The target is a PcfJ domain-containing protein from Enterococcus, possibly a single domain of it.

Target sequence: MKQVRRLKTFKLKQHGKYSLLVKHLQSHPHFKLIKTNKELFLEGSTMHHCVYSYLEKIQRGGSTIWKYERRKHRYTVEIEKRKYGNYEVVQCYGKYDSLPDEQELQVIRKIVAAIPYK

Starting minibinder sequence: SLQKYLLKEIKSFKKEVTALYKKLEKKAKKAKGKEKKKLENYLNRLNTLIIAADLFIDVLENPELPERYLKKMERDFNLMKKIFEKIKKQLQ

Computed backbone of the complex, before any changes:
Amino acid sequence: MKQVRRLKTFKLKQHGKYSLLVKHLQSHPHFKLIKTNKELFLEGSTMHHCVYSYLEKIQRGGSTIWKYERRKHRYTVEIEKRKYGNYEVVQCYGKYDSLPDEQELQVIRKIVAAIPYK
Amino acid sequence: SLQKYLLKEIKSFKKEVTALYKKLEKKAKKAKGKEKKKLENYLNRLNTLIIAADLFIDVLENPELPERYLKKMERDFNLMKKIFEKIKKQLQ
Repeated sequence: MKQVRRLKTFKLKQHGKYSLLVKHLQSHPHFKLIKTNKELFLEGSTMHHCVYSYLEKIQRGGSTIWKYERRKHRYTVEIEKRKYGNYEVVQCYGKYDSLPDEQELQVIRKIVAAIPYK
Repeated sequence: SLQKYLLKEIKSFKKEVTALYKKLEKKAKKAKGKEKKKLENYLNRLNTLIIAADLFIDVLENPELPERYLKKMERDFNLMKKIFEKIKKQLQ
């Protein structure tokens, strides 16, 4: 409040290698893709995460970042395209980088593993 | 402790970035055309660093955080410092 600052919102680069991931996962009721720098900073604020390294990685096509919410479970989920073309969860953390519920993590991993890929 | 160290360093960094931001803001008010646009671009980049620093400070002021988390913050902070140095060099 004491200092007026304008955060200029820009869209994060949408890399073609993630098009199938986004197509199939974005419609899933518990996942929301982070699409802008502002959304990423808001995720960092809400979840108390270090977000700056994600910005660079997303822009390079190194990963995608998703908000996950189901019942009491709330995670920030990082999904990458692996060398063989499949998508995998590479990080999944709750507030303050807390570890996720193991059963819920396996559900998330199964959902991501079922996504078609080339 | 690493947490106390990072909190102190990030607060100092924020002060430095804010000082440059205010200096360029004054210049941008007097500038026109291409020079104004150039200064506004730097202002946006500095503001991004300030917002990121504020997020780190908010987190670091909570109860003791896990070492793994603090190491991740240290890496991000080092990147922020590199970006700030690059901006200062480009303004010379």

Every structure and effect described here is a prediction, and none rests on a binding measurement.

What does p.Phe56Asp do to the starting design, our first reference? Phe56, in the binder's second helix, rests against target Cys50.

Result: Computed binding goes up sharply, and this mutant becomes the reference. Asp56 hydrogen-bonds to target Tyr52, and the binder shifts, bringing its Ala52 against that tyrosine and its Arg45 into a salt bridge with target Glu56. A small polar side chain may allow a better seating than the bulky ring did.

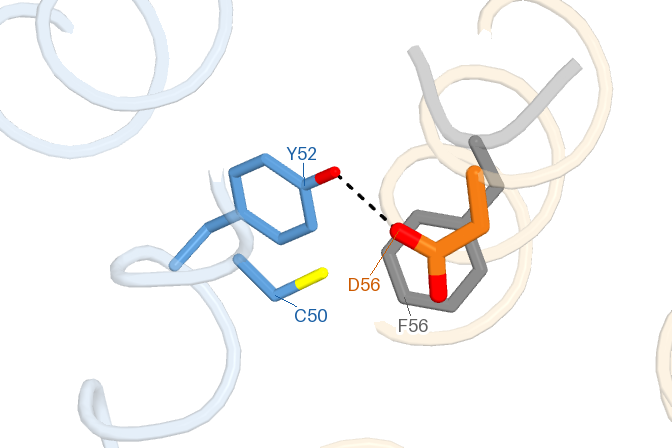
The p.Phe56Asp edit beside target Cys50 and Tyr52, with the old side chain gray, the new one orange and target residues blue. In every panel, a dashed line is a polar contact in that particular model; only those that persist from model to model count as bonds in the text.

How does p.Met73Tyr fare? Met73, in the binder's third helix, also lies against target Cys50.

Result: It is predicted to weaken binding greatly. Tyr73 still touches Cys50, but binder Asp76 and Leu79 lose hold of target Tyr54. The rigid ring probably fits less well than flexible methionine.

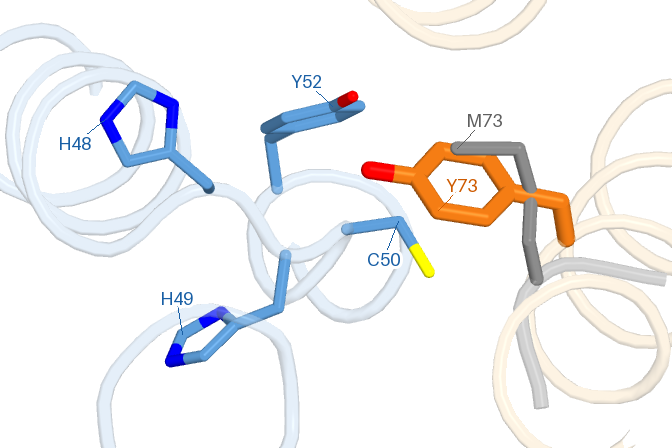
The p.Met73Tyr edit near target His48, His49, Cys50 and Tyr52.

What about p.Leu49Met, at a second-helix position with no stable target contact?

Result: Computed binding falls steeply. Methionine forms no stable contact either, so the interface offers no explanation.

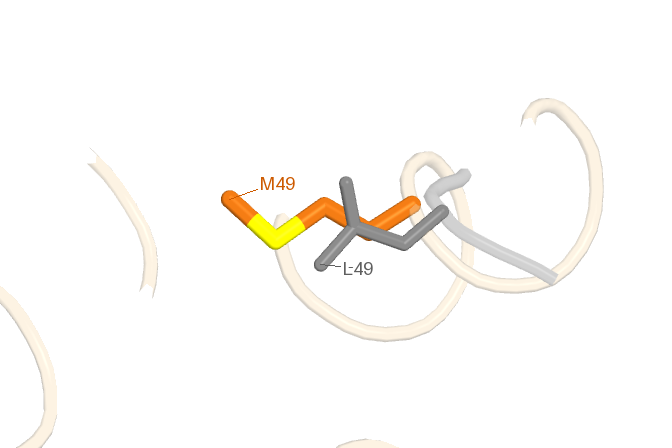
The p.Leu49Met edit, with no target residue near enough to draw.

What happens with p.Thr48Ile + p.Arg68Ser? Thr48, in the second helix, touches target Phe41. Arg68, in the third, hydrogen-bonds to the backbone of target Asp97 and lies against Leu99.

Result: The pair is predicted to weaken binding substantially. The binder moves, and Ile48 reaches target Phe10, Phe41, Tyr52 and Leu55, while Ser68 loses its grip on the target. Losing the arginine may outweigh the added hydrophobic contact, but the two effects cannot be separated.

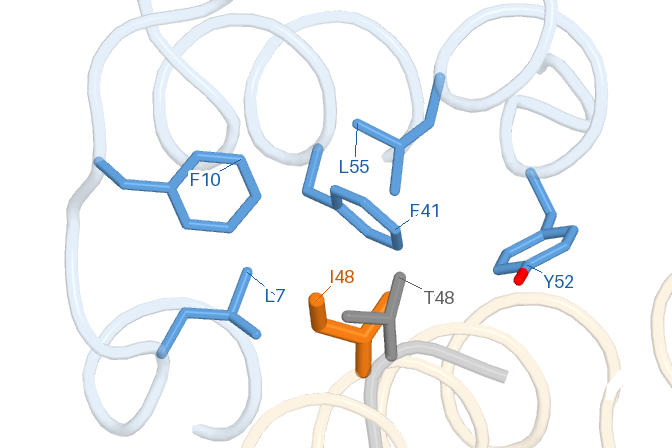
The p.Thr48Ile edit among target Leu7, Phe10, Phe41, Tyr52 and Leu55.

How does p.Thr48Phe, alone, affect this contact with target Phe41?

Result: Computed binding drops heavily, and the mutant cannot be placed reliably on the target. The ring may be too large for the site.

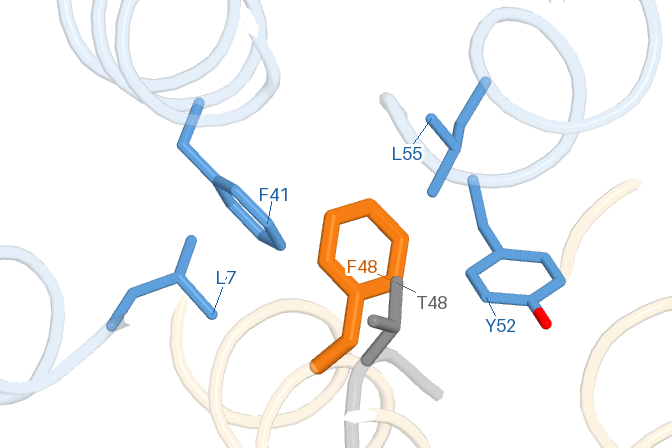
The p.Thr48Phe edit near target Leu7, Phe41, Tyr52 and Leu55.

What follows from p.Ile51Ser? This second-helix isoleucine touches target Gln3, Arg6, Leu7 and Phe41.

Result: Predicted binding is about unchanged, and the reference stays. Ser51 keeps Leu7 and Phe41, and the binder shifts so that its Thr48 and Leu49 meet target Tyr52. These gains may offset the contacts lost.

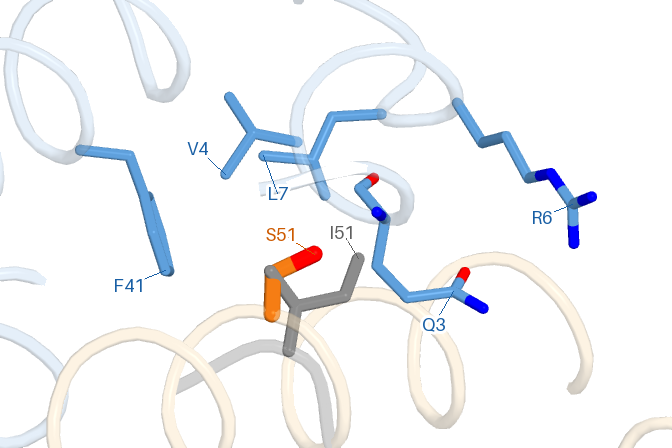
The p.Ile51Ser edit beside target Gln3, Val4, Arg6, Leu7 and Phe41.

What is the effect of p.Leu55Phe? The binder's Leu55, in the second helix, sits against target Val4, Phe41 and Tyr52.

Result: A large loss of binding is predicted, with no dependable bound arrangement. Both side chains are hydrophobic, so the ring's size or shape is the likely problem.

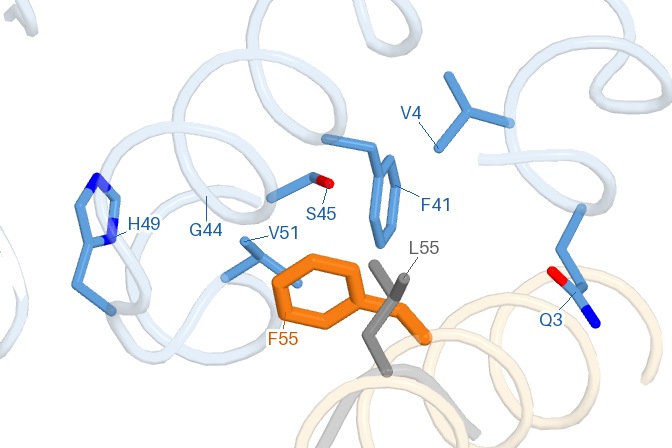
The p.Leu55Phe edit amid target residues including Val4, Phe41, Gly44, His49 and Val51.

How does p.Tyr69Phe + p.Lys72Arg play out in the third helix? Tyr69 hydrogen-bonds to the backbone of target His48 and touches Tyr96. Lys72 hydrogen-bonds to target Gln91 and touches Tyr93.

Result: Computed binding goes down markedly. Phe69 lacks the hydroxyl needed for the His48 bond. Arg72 keeps the lysine's partners and adds a salt bridge to target Asp97, but binder Asp76 and Leu79 lose target Tyr54. Either edit could be responsible.

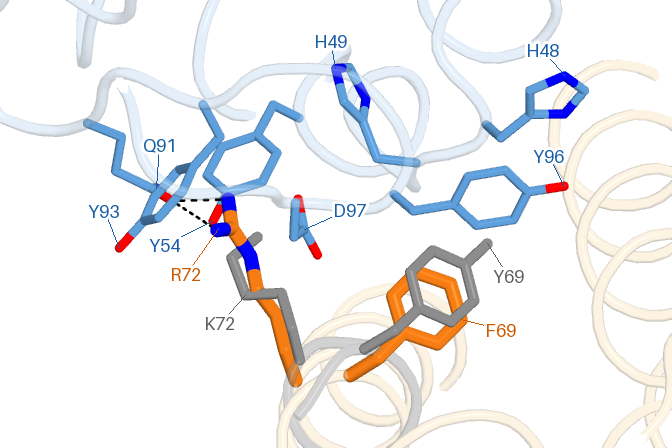
The p.Tyr69Phe and p.Lys72Arg edits near target His48, Tyr54, Gln91, Tyr93, Tyr96 and Asp97.

And p.Tyr69Val, replacing the same partner of target His48 and Tyr96?

Result: This edit is predicted to strengthen binding, and it joins Asp56 in the new reference. Val69 only grazes target Tyr96 and Asp97. The binder resettles, with its Thr48 and Leu49 on target Tyr52 and its Asn44 on target Lys8, though the Arg45 salt bridge goes. The His48 hydrogen bond appears dispensable, and removing the ring may permit a better overall fit.

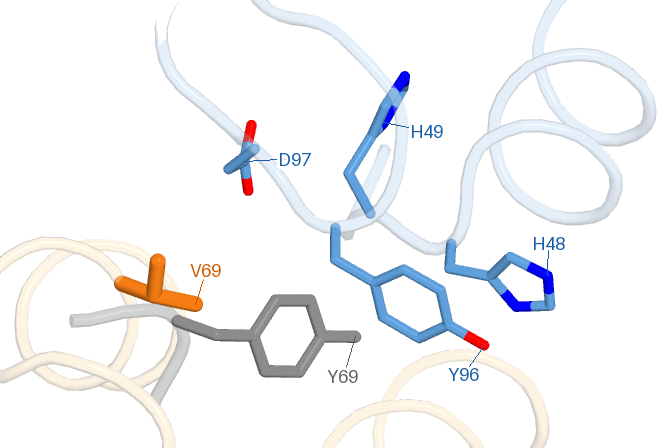
The p.Tyr69Val edit beside target His48, His49, Tyr96 and Asp97.

What does p.Thr48Phe do in this reference, where Thr48 touches both target Phe41 and Tyr52?

Result: Once more, computed binding falls a long way. Phe48 keeps both partners and adds target Leu55, yet extra contact need not mean better fit. Crowding remains a plausible cause.

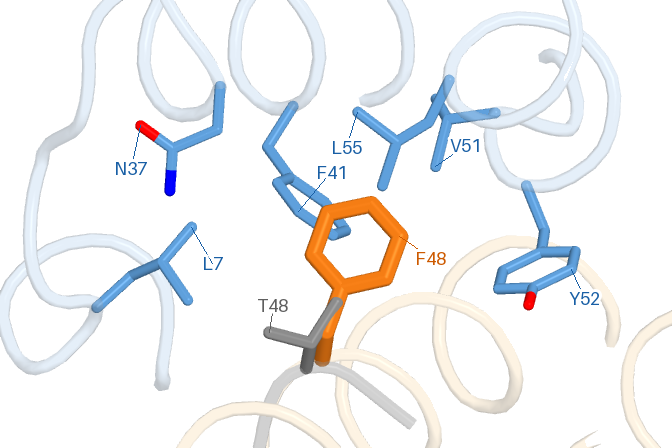
The p.Thr48Phe edit among target Leu7, Asn37, Phe41, Val51, Tyr52 and Leu55.

What comes of p.Asp58Leu, where a second-helix aspartate just brushes target His48?

Result: Binding is predicted to be much weaker. Leu58 finds no lasting partner. The contacts explain little, though a hydrophobic side chain may be poorly suited to this edge of the interface.

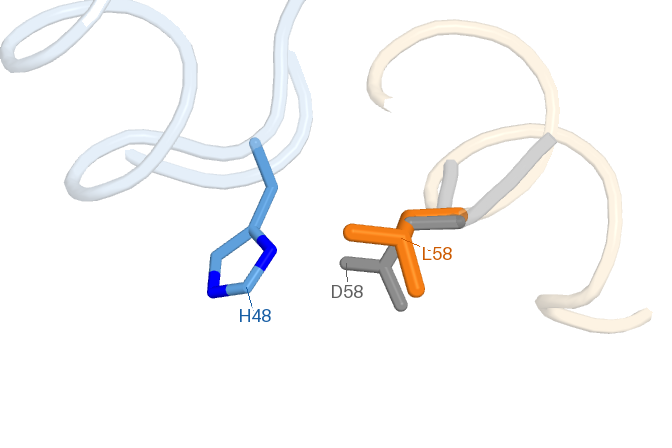
The p.Asp58Leu edit near target His48.

How does p.Leu49Phe fare, now that binder Leu49 lies against target Tyr52?

Result: Computed binding goes down steeply. Phe49 leaves Tyr52 and only skims target Glu56, while the binder shifts and its Thr48 also loses Tyr52. Leucine's branched shape may matter more here than hydrophobicity alone.

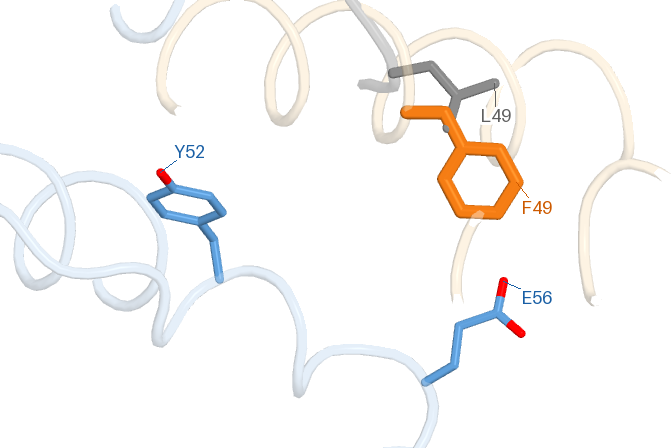
The p.Leu49Phe edit beside target Tyr52 and Glu56.

What about p.Ala52Val + p.Met80Gln? Binder Ala52, in the second helix, touches target Phe41 and Tyr52, and Met80, in the third, touches that same tyrosine.

Result: Together they are predicted to weaken binding severely, leaving no trustworthy placement. Valine may crowd a tight spot, or glutamine may be too polar a cover for the ring. Neither edit is tested alone.

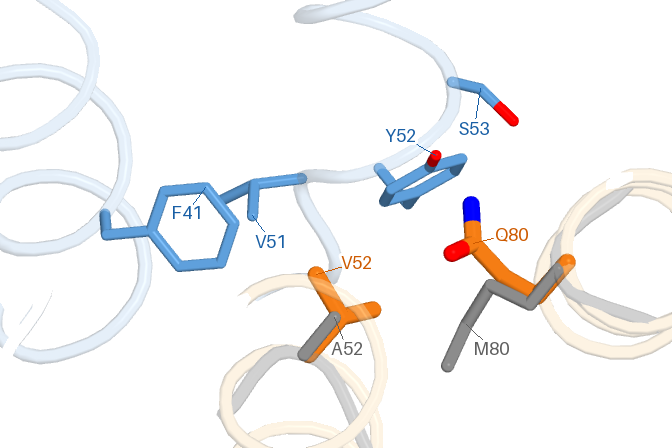
The p.Ala52Val and p.Met80Gln edits, laid onto the reference's pose, near target Phe41, Val51, Tyr52 and Ser53.

What does p.Leu49Tyr make of the leucine's contact with target Tyr52?

Result: Computed binding is far lower, and the binder's position becomes uncertain. Methionine, phenylalanine and tyrosine all fare badly here. Since methionine does so without touching the target, leucine may also help shape the binder itself.

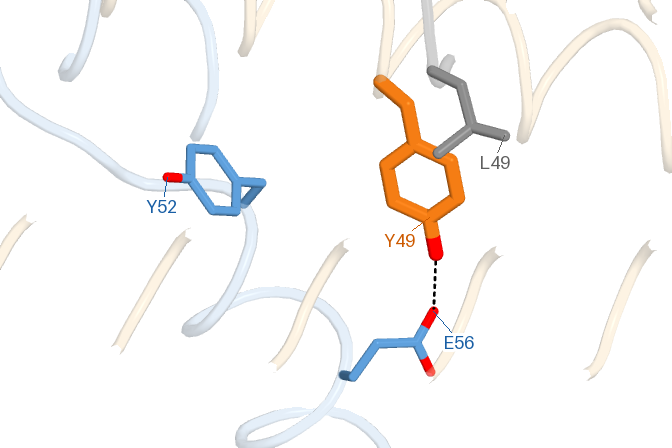
The p.Leu49Tyr edit near target Tyr52 and Glu56.

What changes with p.Arg68Tyr? Binder Arg68 now lies against target Tyr93 and hydrogen-bonds to the Asp97 backbone.

Result: Computed binding holds roughly steady, and the reference keeps arginine. Tyr68 preserves both interactions, suggesting that reach and a hydrogen-bonding group matter more than positive charge.

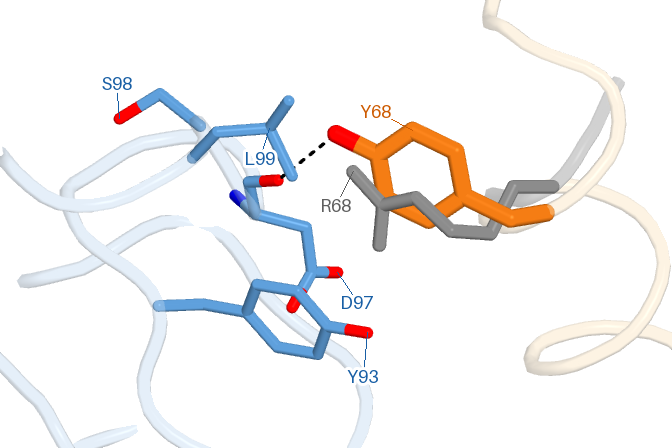
The p.Arg68Tyr edit beside target Tyr93, Asp97, Ser98 and Leu99.

How does p.Arg75Asn + p.Leu79Val affect the third helix? Arg75 has only a glancing contact with target Ser53, while Leu79 touches target Tyr52, Ser53 and Glu56.

Result: Computed binding goes up, and both edits enter the reference. The new residues keep the same partners. Elsewhere, binder Ile83 gains target Glu56, Arg68 gains Leu99 and Ile51 gains Gln3. Shorter side chains may let the helix settle more snugly, though neither edit can be credited alone.

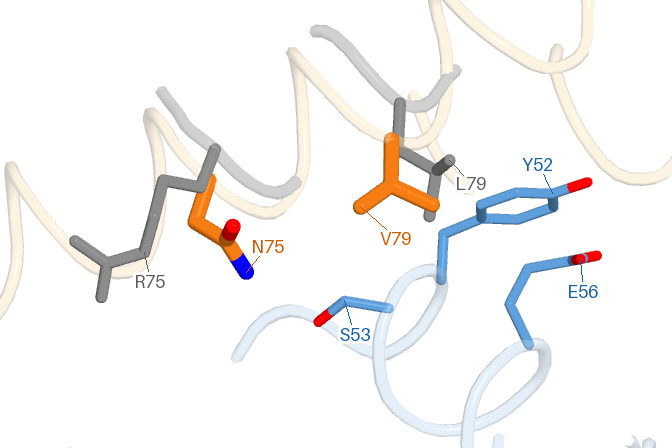
The p.Arg75Asn and p.Leu79Val edits near target Tyr52, Ser53 and Glu56.

What happens with p.Asp76Leu? This third-helix aspartate touches target Cys50 and Tyr52, and hydrogen-bonds to the backbone of Tyr52 and Ser53 and to the Ser53 side chain.

Result: It is predicted to weaken binding drastically, and no reliable complex emerges. Aspartate is well suited to capping the exposed backbone NH groups at the start of this target helix. Leucine cannot accept hydrogen bonds, which probably explains the loss.

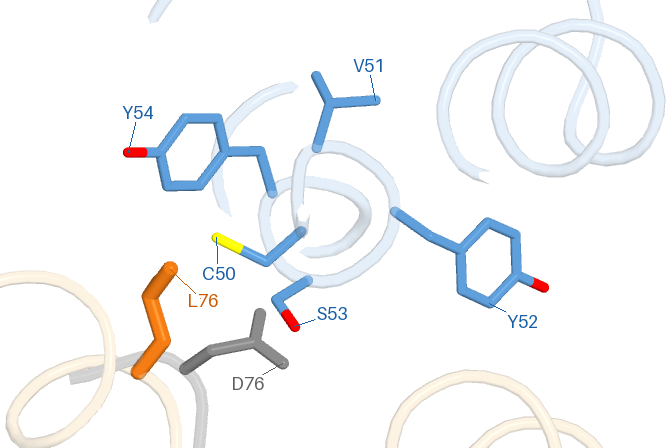
The p.Asp76Leu edit beside target Cys50, Val51, Tyr52, Ser53 and Tyr54.

The best design overall carries p.Phe56Asp + p.Tyr69Val + p.Arg75Asn + p.Leu79Val. It is predicted to bind far more strongly than the starting design, with a confidently modelled interface.

Final sequence: SLQKYLLKEIKSFKKEVTALYKKLEKKAKKAKGKEKKKLENYLNRLNTLIIAADLDIDVLENPELPERVLKKMENDFNVMKKIFEKIKKQLQ

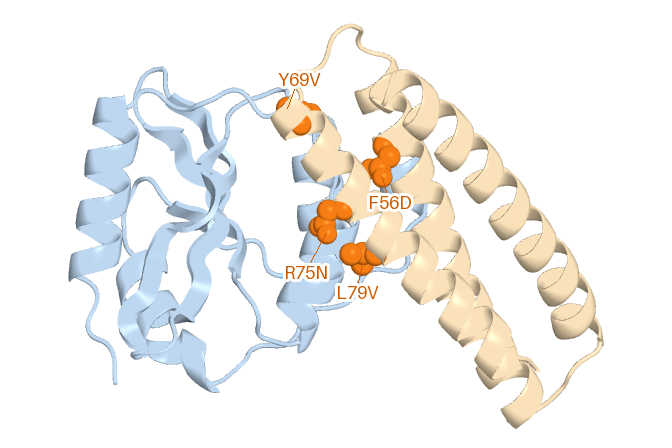
The whole final complex, with the target pale blue, the binder pale orange and side chains that differ from the start as orange spheres.

What, then, does this target want from a binder? The predictions favor a close fit around its Phe41 and Tyr52. On the binder's second helix, that means small residues at Thr48 and Ala52 and leucines at 49 and 55, while position 51 accepts isoleucine or serine. On the third helix, hydrophobic Val79, Met80 and Ile83 cover target Tyr52, and flexible Met73 rests on target Cys50.

The favored polar anchor is binder Asp76, bonded to target Tyr52 and Ser53. Binder Lys72 adds a hydrogen bond to target Tyr54 and a salt bridge to Asp97, and position 68 suits a long side chain, arginine or tyrosine, that reaches the Asp97 backbone. Aspartate at 56 and valine at 69 are preferred to the original rings. Neither is a main contact in the final model, so their benefit probably lies in how they let the binder sit.

The predictions argue against aromatic rings at binder positions 48, 49, 55 and 73, methionine at 49, and leucine in place of Asp58 or Asp76. Every computed gain here comes with smaller side chains, and added contacts alone are a poor guide.